# Reading a nanobody interface on a Halomicrobium DUF2249 protein

The surface this nanobody covers is made of a helix and a neighbouring strand near the start of the target, a DUF2249 domain-containing protein from Halomicrobium. All structures here are predicted, and each outcome comes from a computed assessment of the interface, with no laboratory measurement behind it.

Target sequence: MAATRLDLRDVPPSERHPMIHTAFETLDSGEALEIVNDHEPRPLFYEFQAEVDAFDAESYVCERREEGKYVATLPKQ

Starting nanobody: QVQLQESGGGLVQAGGSLRLSCAASGSISNIILEGWYRQAPGKQRELLASILPSGSTAYADSVKDRFTISRDNAKNTVYLQINSLKPEDTAVYYCNSRLKEGPRKYTTYWGQGTQVTVSS

Computed backbone of the complex, before any changes:
């Protein structure tokens, strides 16, 4: 269940991860963070899988909605 | 240690505006991210906006055309300008700050909240 959808497309890519980590940390278990990105955020997925124990990587979803708009769902377990 | 105090809430007519303030005091040199959230009764807490020390900002889709986050570095104060207010914006608004307090040690501090009530 998504708590919010955060649009990161105006944030420089190198600055996005601290925003995502902080937003994710504030979730309750069972919630999910949605982010809107301009590309599929593969480095983020691998970083979360490696570093964030509460991240439910098996339930991660990333959908391309149109050119330049990807919505990734990061569930918290 | 950081203490956060929100202000600027109140009762406002639909279509109106408010400027919320979040004043930080204490060991503020270690802040790496600041944000605004809200929570209405019976609902989950909702992230609205975030700002980095660089000045980069991000917004929730639900508010991004109406809300603006900004910072006055001289006053160590983060603002949330909330425009075109609707009754569904009624909530307690909270700020937070994330600090790096050591290698791999991060702490998030929260303010106590300020009530915003939007009447039709």
């Amino acid at each position: 269940m998504a708590a919010t959808r955060l649009d990161l497309r105006d944030v420089p890519p190198s600055e996005r991860h601290p925003m995502i980590h902080t937003a994710f940390e504030t979730l309750d278990s069972g919630e999910a963070l949605e982010i809107v990105n301009d590309h599929e955020p593969r480095p983020l997925f691998y970083e979360f899988q490696a570093e964030v124990d509460a991240f439910d990587a098996e339930s991660y979803v990333c959908e391309r909605r149109e050119e330049g708009k990807y919505v990734a769902t990061l569930p918290k377990q | 240690q950081v203490q956060l105090q929100e202000s600027g809430g109140g009762l406002v007519q639909a279509g109106g505006s408010l400027r919320l303030s979040c004043a930080a005091s204490g060991s503020i040199s270690n802040i790496i991210l600041e944000g605004w959230y809200r929570q209405a009764p019976g609902k989950q807490r909702e992230l609205l906006a975030s700002i980095l020390p660089s000045g980069s900002t991000a917004y929730a889709d639900s508010v991004k055309d109406r809300f603006t986050i900004s910072r006055d570095n001289a006053k160590n104060t983060v603002y949330l300008q909330i425009n075109s207010l609707k009754p569904e914006d009624t909530a307690v608004y909270y700020c937070n700050s994330r600090l790096k307090e050591g290698p791999r040690k991060y702490t998030t501090y929260w303010g106590q909240g300020t009530q915003v009530t939007v009447s039709s």

Residues are numbered sequentially along each chain, without an antibody numbering scheme. The target's helix presents E15, M19, T22, E25 and T26, while its strand presents T4, R5, L6 and D7. The nanobody meets them with both its CDR loops and its framework. Each design is built on, and compared with, the best one so far, called the template.

## A58Y

If we introduce A58Y, does predicted binding go down? Yes, it drops sharply.

In the template, A58 of CDR2 rests against the target's L6 and M19, where strand meets helix. With tyrosine there, the model finds no reliable way to dock the binder. Alanine's methyl group fits a tight hydrophobic space, and an aromatic ring probably needs more room than is available. The template keeps A58.

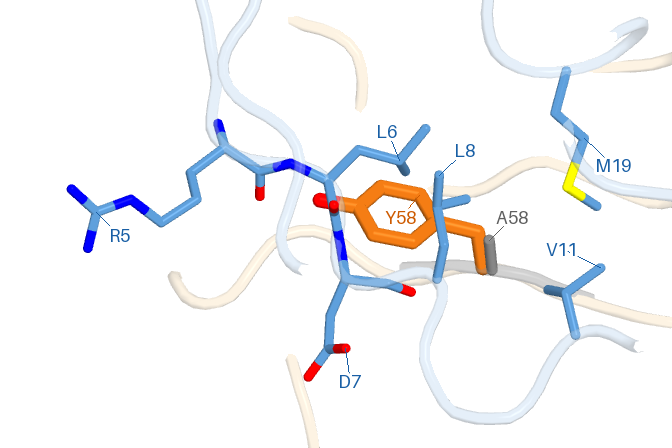
A58Y, laid onto the template's pose near target L6, D7 and M19, with the old side chain in gray, the new one in orange and target residues in blue. The close-ups each come from a single predicted structure, whose polar contacts are dashed; the text goes by what most predictions agree on, which may be fewer bonds.

## Y59M + T108E

What does Y59M + T108E do to predicted binding? It impairs it.

The binder's Y59, in CDR2, forms a backbone-to-backbone hydrogen bond with target D7, and T108, in CDR3, hydrogen-bonds to target E25. The new design's pose is too uncertain to show contacts. Methionine could keep a backbone bond, whereas glutamate at 108 would bring a negative charge toward E25. Repulsion is plausible, but neither change is tested alone, and both are dropped.

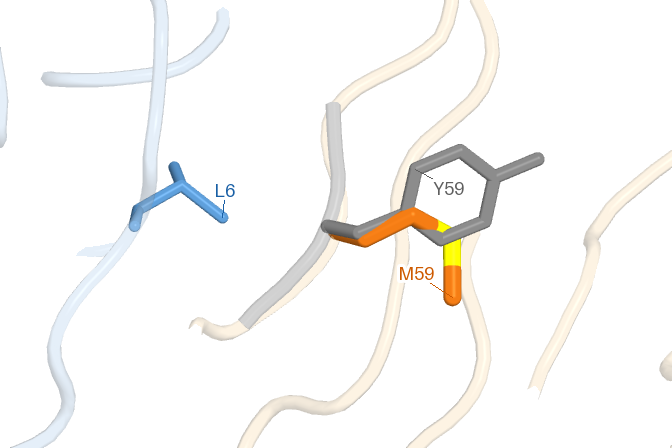
Y59M beside target L6.

## S50G

Is the S50G version predicted to bind better than the template? No, they are on par.

S50 of CDR2 lies against target M19, and glycine only grazes that residue. Elsewhere, the binder's R98 gains a hydrogen bond to target T22. The serine side chain seems to contribute little, or its loss is offset. The template stays as it is.

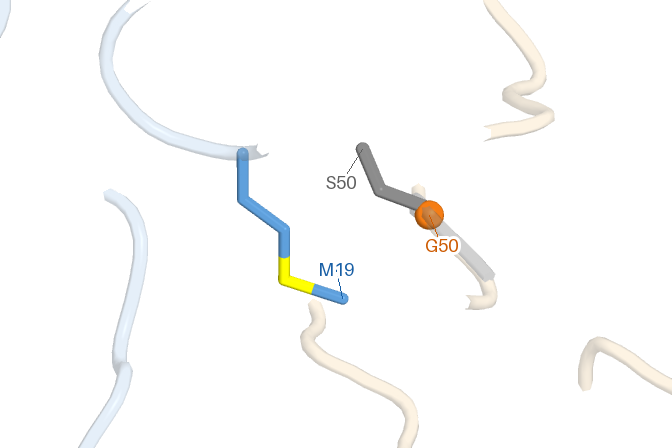
S50G next to target M19.

## L52N

With L52N, does predicted binding fall? Yes, it falls a long way.

L52 of CDR2 packs against target E15 and M19, while the asparagine version has no dependable pose. Leucine can cover methionine and the hydrocarbon part of a glutamate side chain. Asparagine is shorter and polar, so it likely gives up that packing and brings an amide that is costly to bury. L52 is retained.

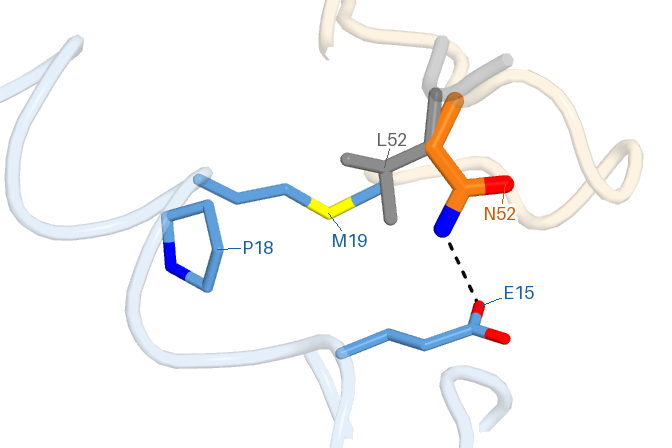
L52N among target E15, P18 and M19.

## L33M + T57Y

How does L33M + T57Y affect predicted binding? It weakens it.

L33 of CDR1 sits on target M19 and T22, and T57 of CDR2 just brushes V11 and M19. After the changes, the model cannot place the binder with confidence. A flexible methionine may fit the helix less snugly, or tyrosine may crowd the edge of the site. The pair cannot separate these possibilities, and neither change is kept.

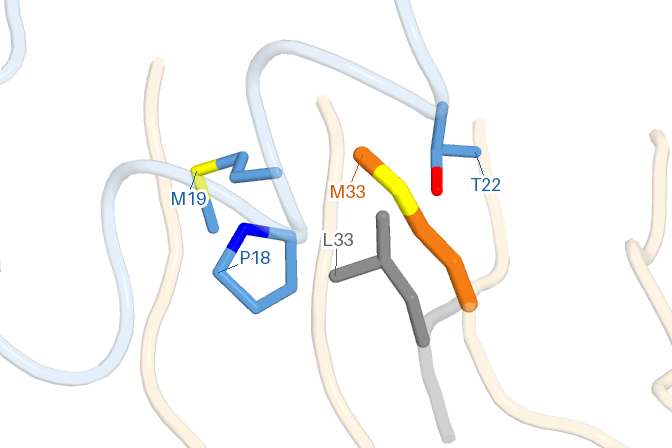
L33M facing target P18, M19 and T22.

## A58L + N96S

Does A58L + N96S make a better predicted binder than the template? No, it makes a much poorer one.

The binder's A58 packs on target L6 and M19, whereas N96 of CDR3 makes only glancing contact with T26. No trustworthy pose emerges for the new design. Leucine is hydrophobic like alanine but much larger, so crowding would agree with the A58Y result, although N96S may share the blame. Both are discarded.

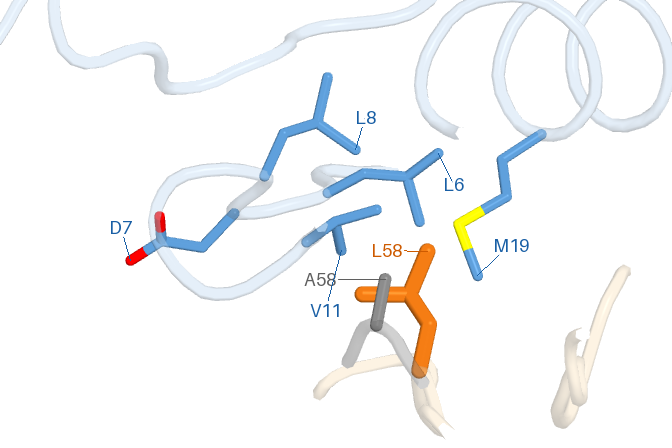
A58L near target L6, D7, L8, V11 and M19.

## A58F

If A58F goes in alone, does predicted binding go down? Yes, steeply.

Alanine's fit against target L6 and M19 again gives way to an uncertain pose. Phenylalanine lacks tyrosine's hydroxyl, so that polar group cannot be the whole problem. Bulk is the feature shared by tyrosine, leucine and phenylalanine, which suggests a strict size limit here. A58 stays.

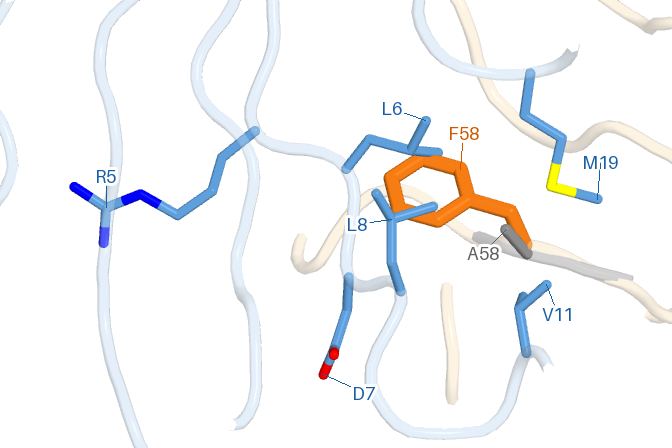
A58F laid onto the template's pose, near target L6, D7 and M19.

## T57A + R104S

What does T57A + R104S do to predicted binding? It enhances it.

The binder's A57 skims target V11 and M19 much as threonine does. Position 104, in CDR3, has no persistent target contact as either arginine or serine. The contacts therefore do not explain the gain, and it cannot be assigned to either change. This design becomes the template.

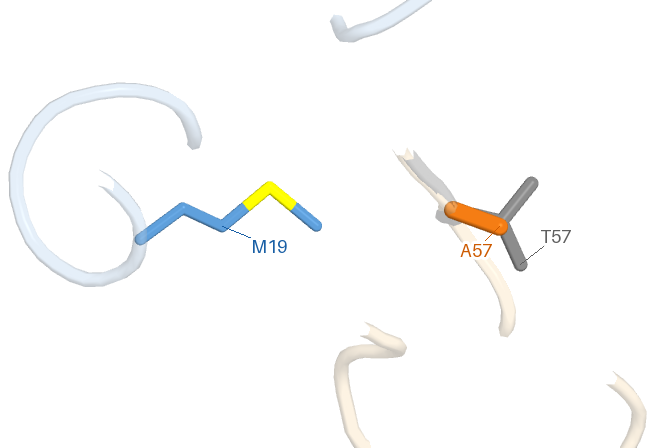
T57A beside target M19.

## S50L

Is the S50L version expected to bind better than the template? Yes, it is the better predicted binder.

In this template, the binder's S50 makes only faint contact with target M19, while leucine packs against it. Framework L47 also gains packing on target A23, although Y37 loses its hydrogen bond to target T26. The added hydrophobic contact plausibly outweighs that loss. L50 is carried forward.

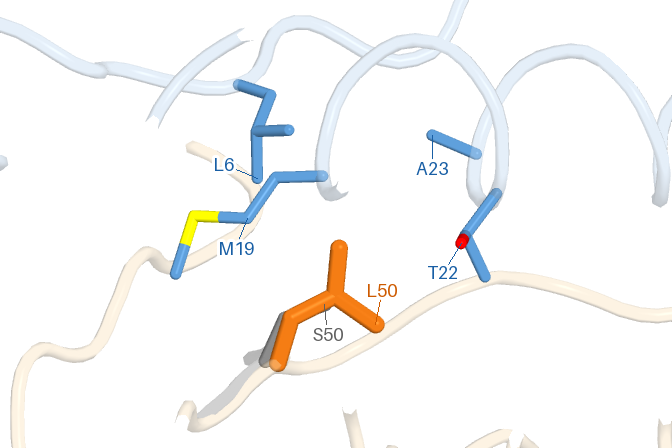
S50L with target L6, M19, T22 and A23.

## L33I

If we introduce L33I, does predicted binding drop? No, it goes up.

Leucine and isoleucine at this CDR1 position both pack on target M19 and T22, so the contact partners alone do not account for the result. Isoleucine is the same size but branches closer to the backbone, which may suit the helix surface or steady the loop. I33 joins the template.

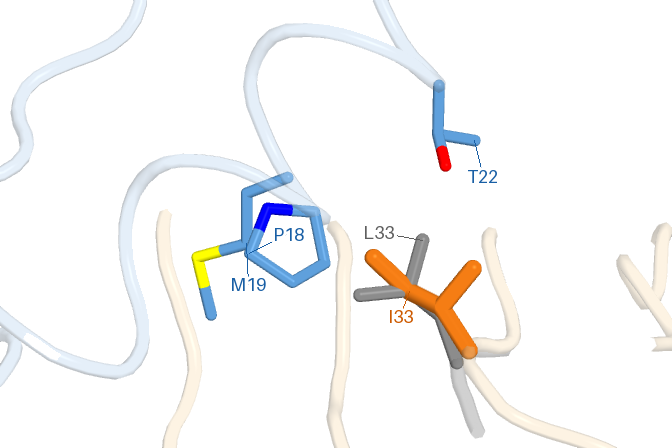
L33I against target P18, M19 and T22.

## I28T + L50S + R98S

What effect does I28T + L50S + R98S have on predicted binding? It strengthens it.

Position 28 of CDR1 has no lasting target contact before or after. Returning position 50 to serine leaves only a light touch on target M19. In CDR3, R98 gives up a salt bridge with target E25, and S98 merely grazes T22.

The gains appear elsewhere. The binder's S104 now packs on and hydrogen-bonds to target E51, and L47 gains a backbone hydrogen bond to target T4 while losing its packing on A23. The smaller side chains may let CDR3 and the framework settle differently, but no single change can take the credit. All three enter the template.

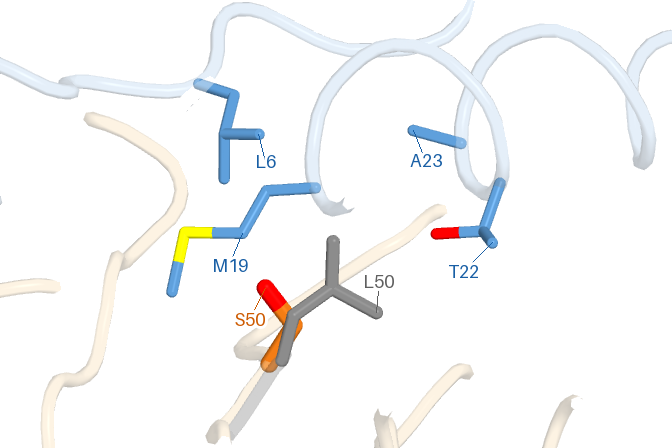
L50S near target L6, M19, T22 and A23.

## S50D + L52P + S54Y

Is the S50D + L52P + S54Y version a better predicted binder than the template? No, it is far poorer.

All three positions belong to CDR2. In the template, S50 lightly touches target M19, L52 packs on E15 and M19, and S54 hydrogen-bonds to E15. The new design cannot be docked reliably. Aspartate puts charge beside a hydrophobic patch, proline constrains the backbone and removes leucine's reach, and tyrosine is unlikely to reproduce serine's close hydrogen bond. Any of these could matter, and none is kept.

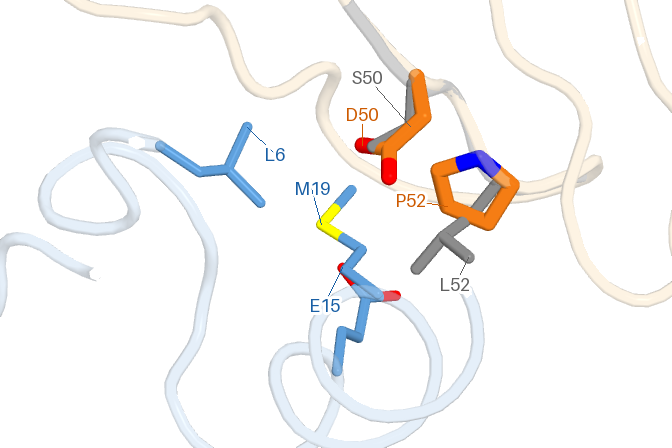
L52P and S50D laid onto the template's pose, with target L6, E15 and M19.

## S104R

If S104R restores the starting residue, does predicted binding go down? Yes, it drops.

The binder's S104 packs on and hydrogen-bonds to target E51, while arginine makes no consistent contact with the target. A positive charge might look ideal for a glutamate, but a short hydroxyl side chain seems to fit this spot better. This single change shows that serine is favored in the present template, so S104 remains.

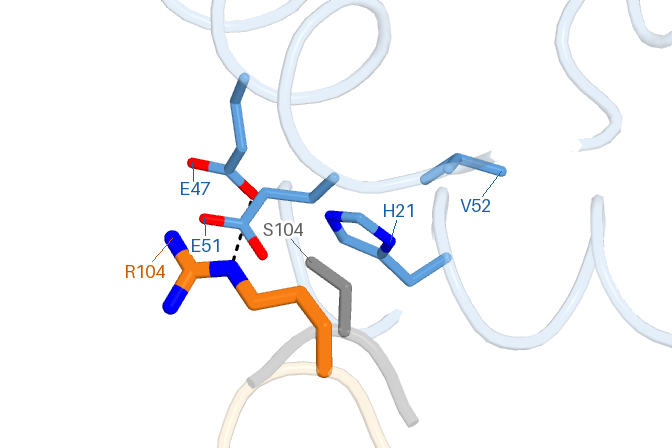
S104R with target H21, E47, E51 and V52.

## S50F

What does S50F do to predicted binding? It impairs it.

The binder's S50 scarcely reaches target M19, whereas phenylalanine packs on L6, M19, T22 and A23. Broader contact evidently does not guarantee a better design. Since leucine helps in an earlier template, the site can accept a hydrophobic group, but a rigid ring may be too large for the surrounding interface to settle well. S50 stays.

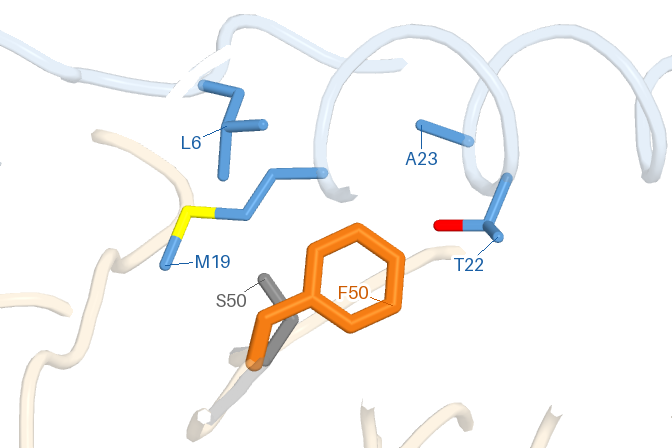
S50F among target L6, M19, T22 and A23.

## P103R + T107V

Does P103R + T107V give a better predicted binder than the template? No, the two are about level.

In CDR3, P103 only brushes target E51, while arginine packs against it and forms a salt bridge. Position 107 has no stable target contact as threonine or valine. An exposed salt bridge may earn little in competition with water, and losing proline may loosen the loop. The template is unchanged.

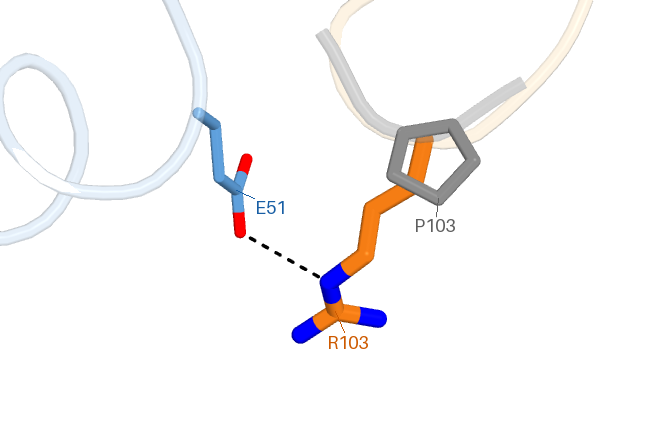
P103R beside target E51.

## I32D + P103R

With I32D + P103R, does predicted binding fall? No, it holds steady.

I32 of CDR1 grazes target P18 and T22, and aspartate loses even that contact. The binder's R103 again forms a salt bridge with target E51. Elsewhere, its S50 packs on M19, and its Y106 gains packing on P18 and a backbone hydrogen bond to E25, while L47 loses its backbone bond to T4. Gains and losses may cancel. Neither design containing R103 shows a net benefit, and these changes are left out.

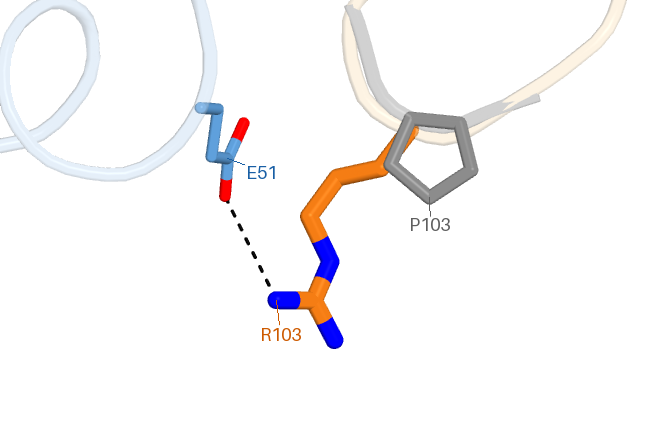
P103R and target E51 in the design that also carries I32D.

## I33R + S50E

How does I33R + S50E affect predicted binding? It weakens it severely.

The binder's I33 packs on target M19 and T22, with S50 at the fringe of M19. With both replaced, no credible pose is found. Each change puts a charge beside the methionine, where shedding water would probably be costly, although their separate effects are unknown. Both are rejected.

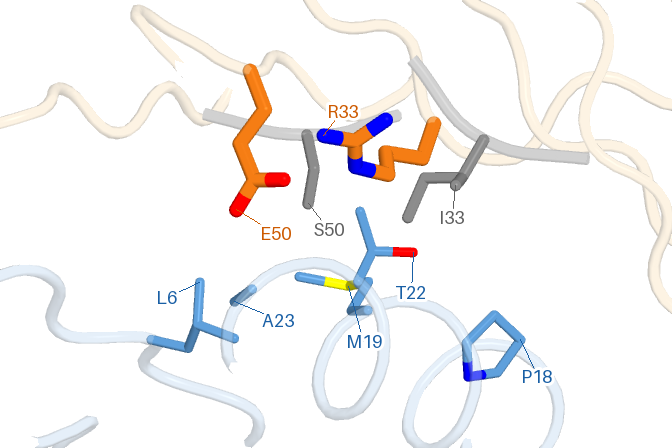
I33R and S50E near target L6, P18, M19, T22 and A23.

## What this target wants from a binder

The best design overall is the template produced by I28T + L50S + R98S. It differs from the start by I28T + L33I + T57A + R98S + R104S, with position 50 back at serine. Its interface is modelled with confidence, and its predicted binding is far better than that of the starting nanobody.

Final nanobody: QVQLQESGGGLVQAGGSLRLSCAASGSTSNIIIEGWYRQAPGKQRELLASILPSGSAAYADSVKDRFTISRDNAKNTVYLQINSLKPEDTAVYYCNSSLKEGPSKYTTYWGQGTQVTVSS

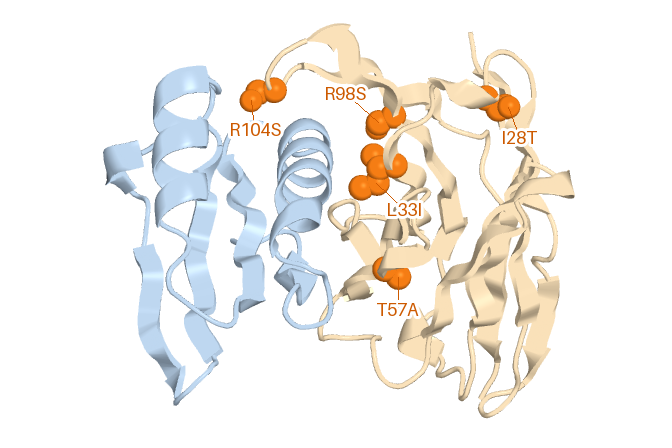
The final complex, with the target in pale blue, the binder in pale orange and side chains that differ from the start as orange spheres.

The predictions favor a closely fitted hydrophobic cover for target M19. That means isoleucine at binder position 33, leucine at 52 and a small alanine at 58, which also meets target L6. Position 50 is more permissive: glycine matches serine, leucine helps in one setting, and the best design uses serine.

Around this core, the favored design uses small hydroxyl side chains to meet glutamates. S54 and S56 bond to target E15, and S104 bonds to E51, with the last supported by a direct comparison. Y106 lies along target H21, T22 and E25.

The remaining contacts appear in the model but are not tested individually. The binder's L47, Y59 and D61 make backbone hydrogen bonds along the target strand, and K64 forms a salt bridge with D7. Y37, R45 and W110 gather around target T26, while Q44 bonds to E31.

The predictions argue against bulk at binder position 58, asparagine at 52, phenylalanine at 50 and arginine at 104. Charges beside target M19 also look unfavorable, though that evidence comes from combined changes. An extra salt bridge or a wider contact patch is not enough by itself, and the predictions favor side chains whose size and shape suit the space available.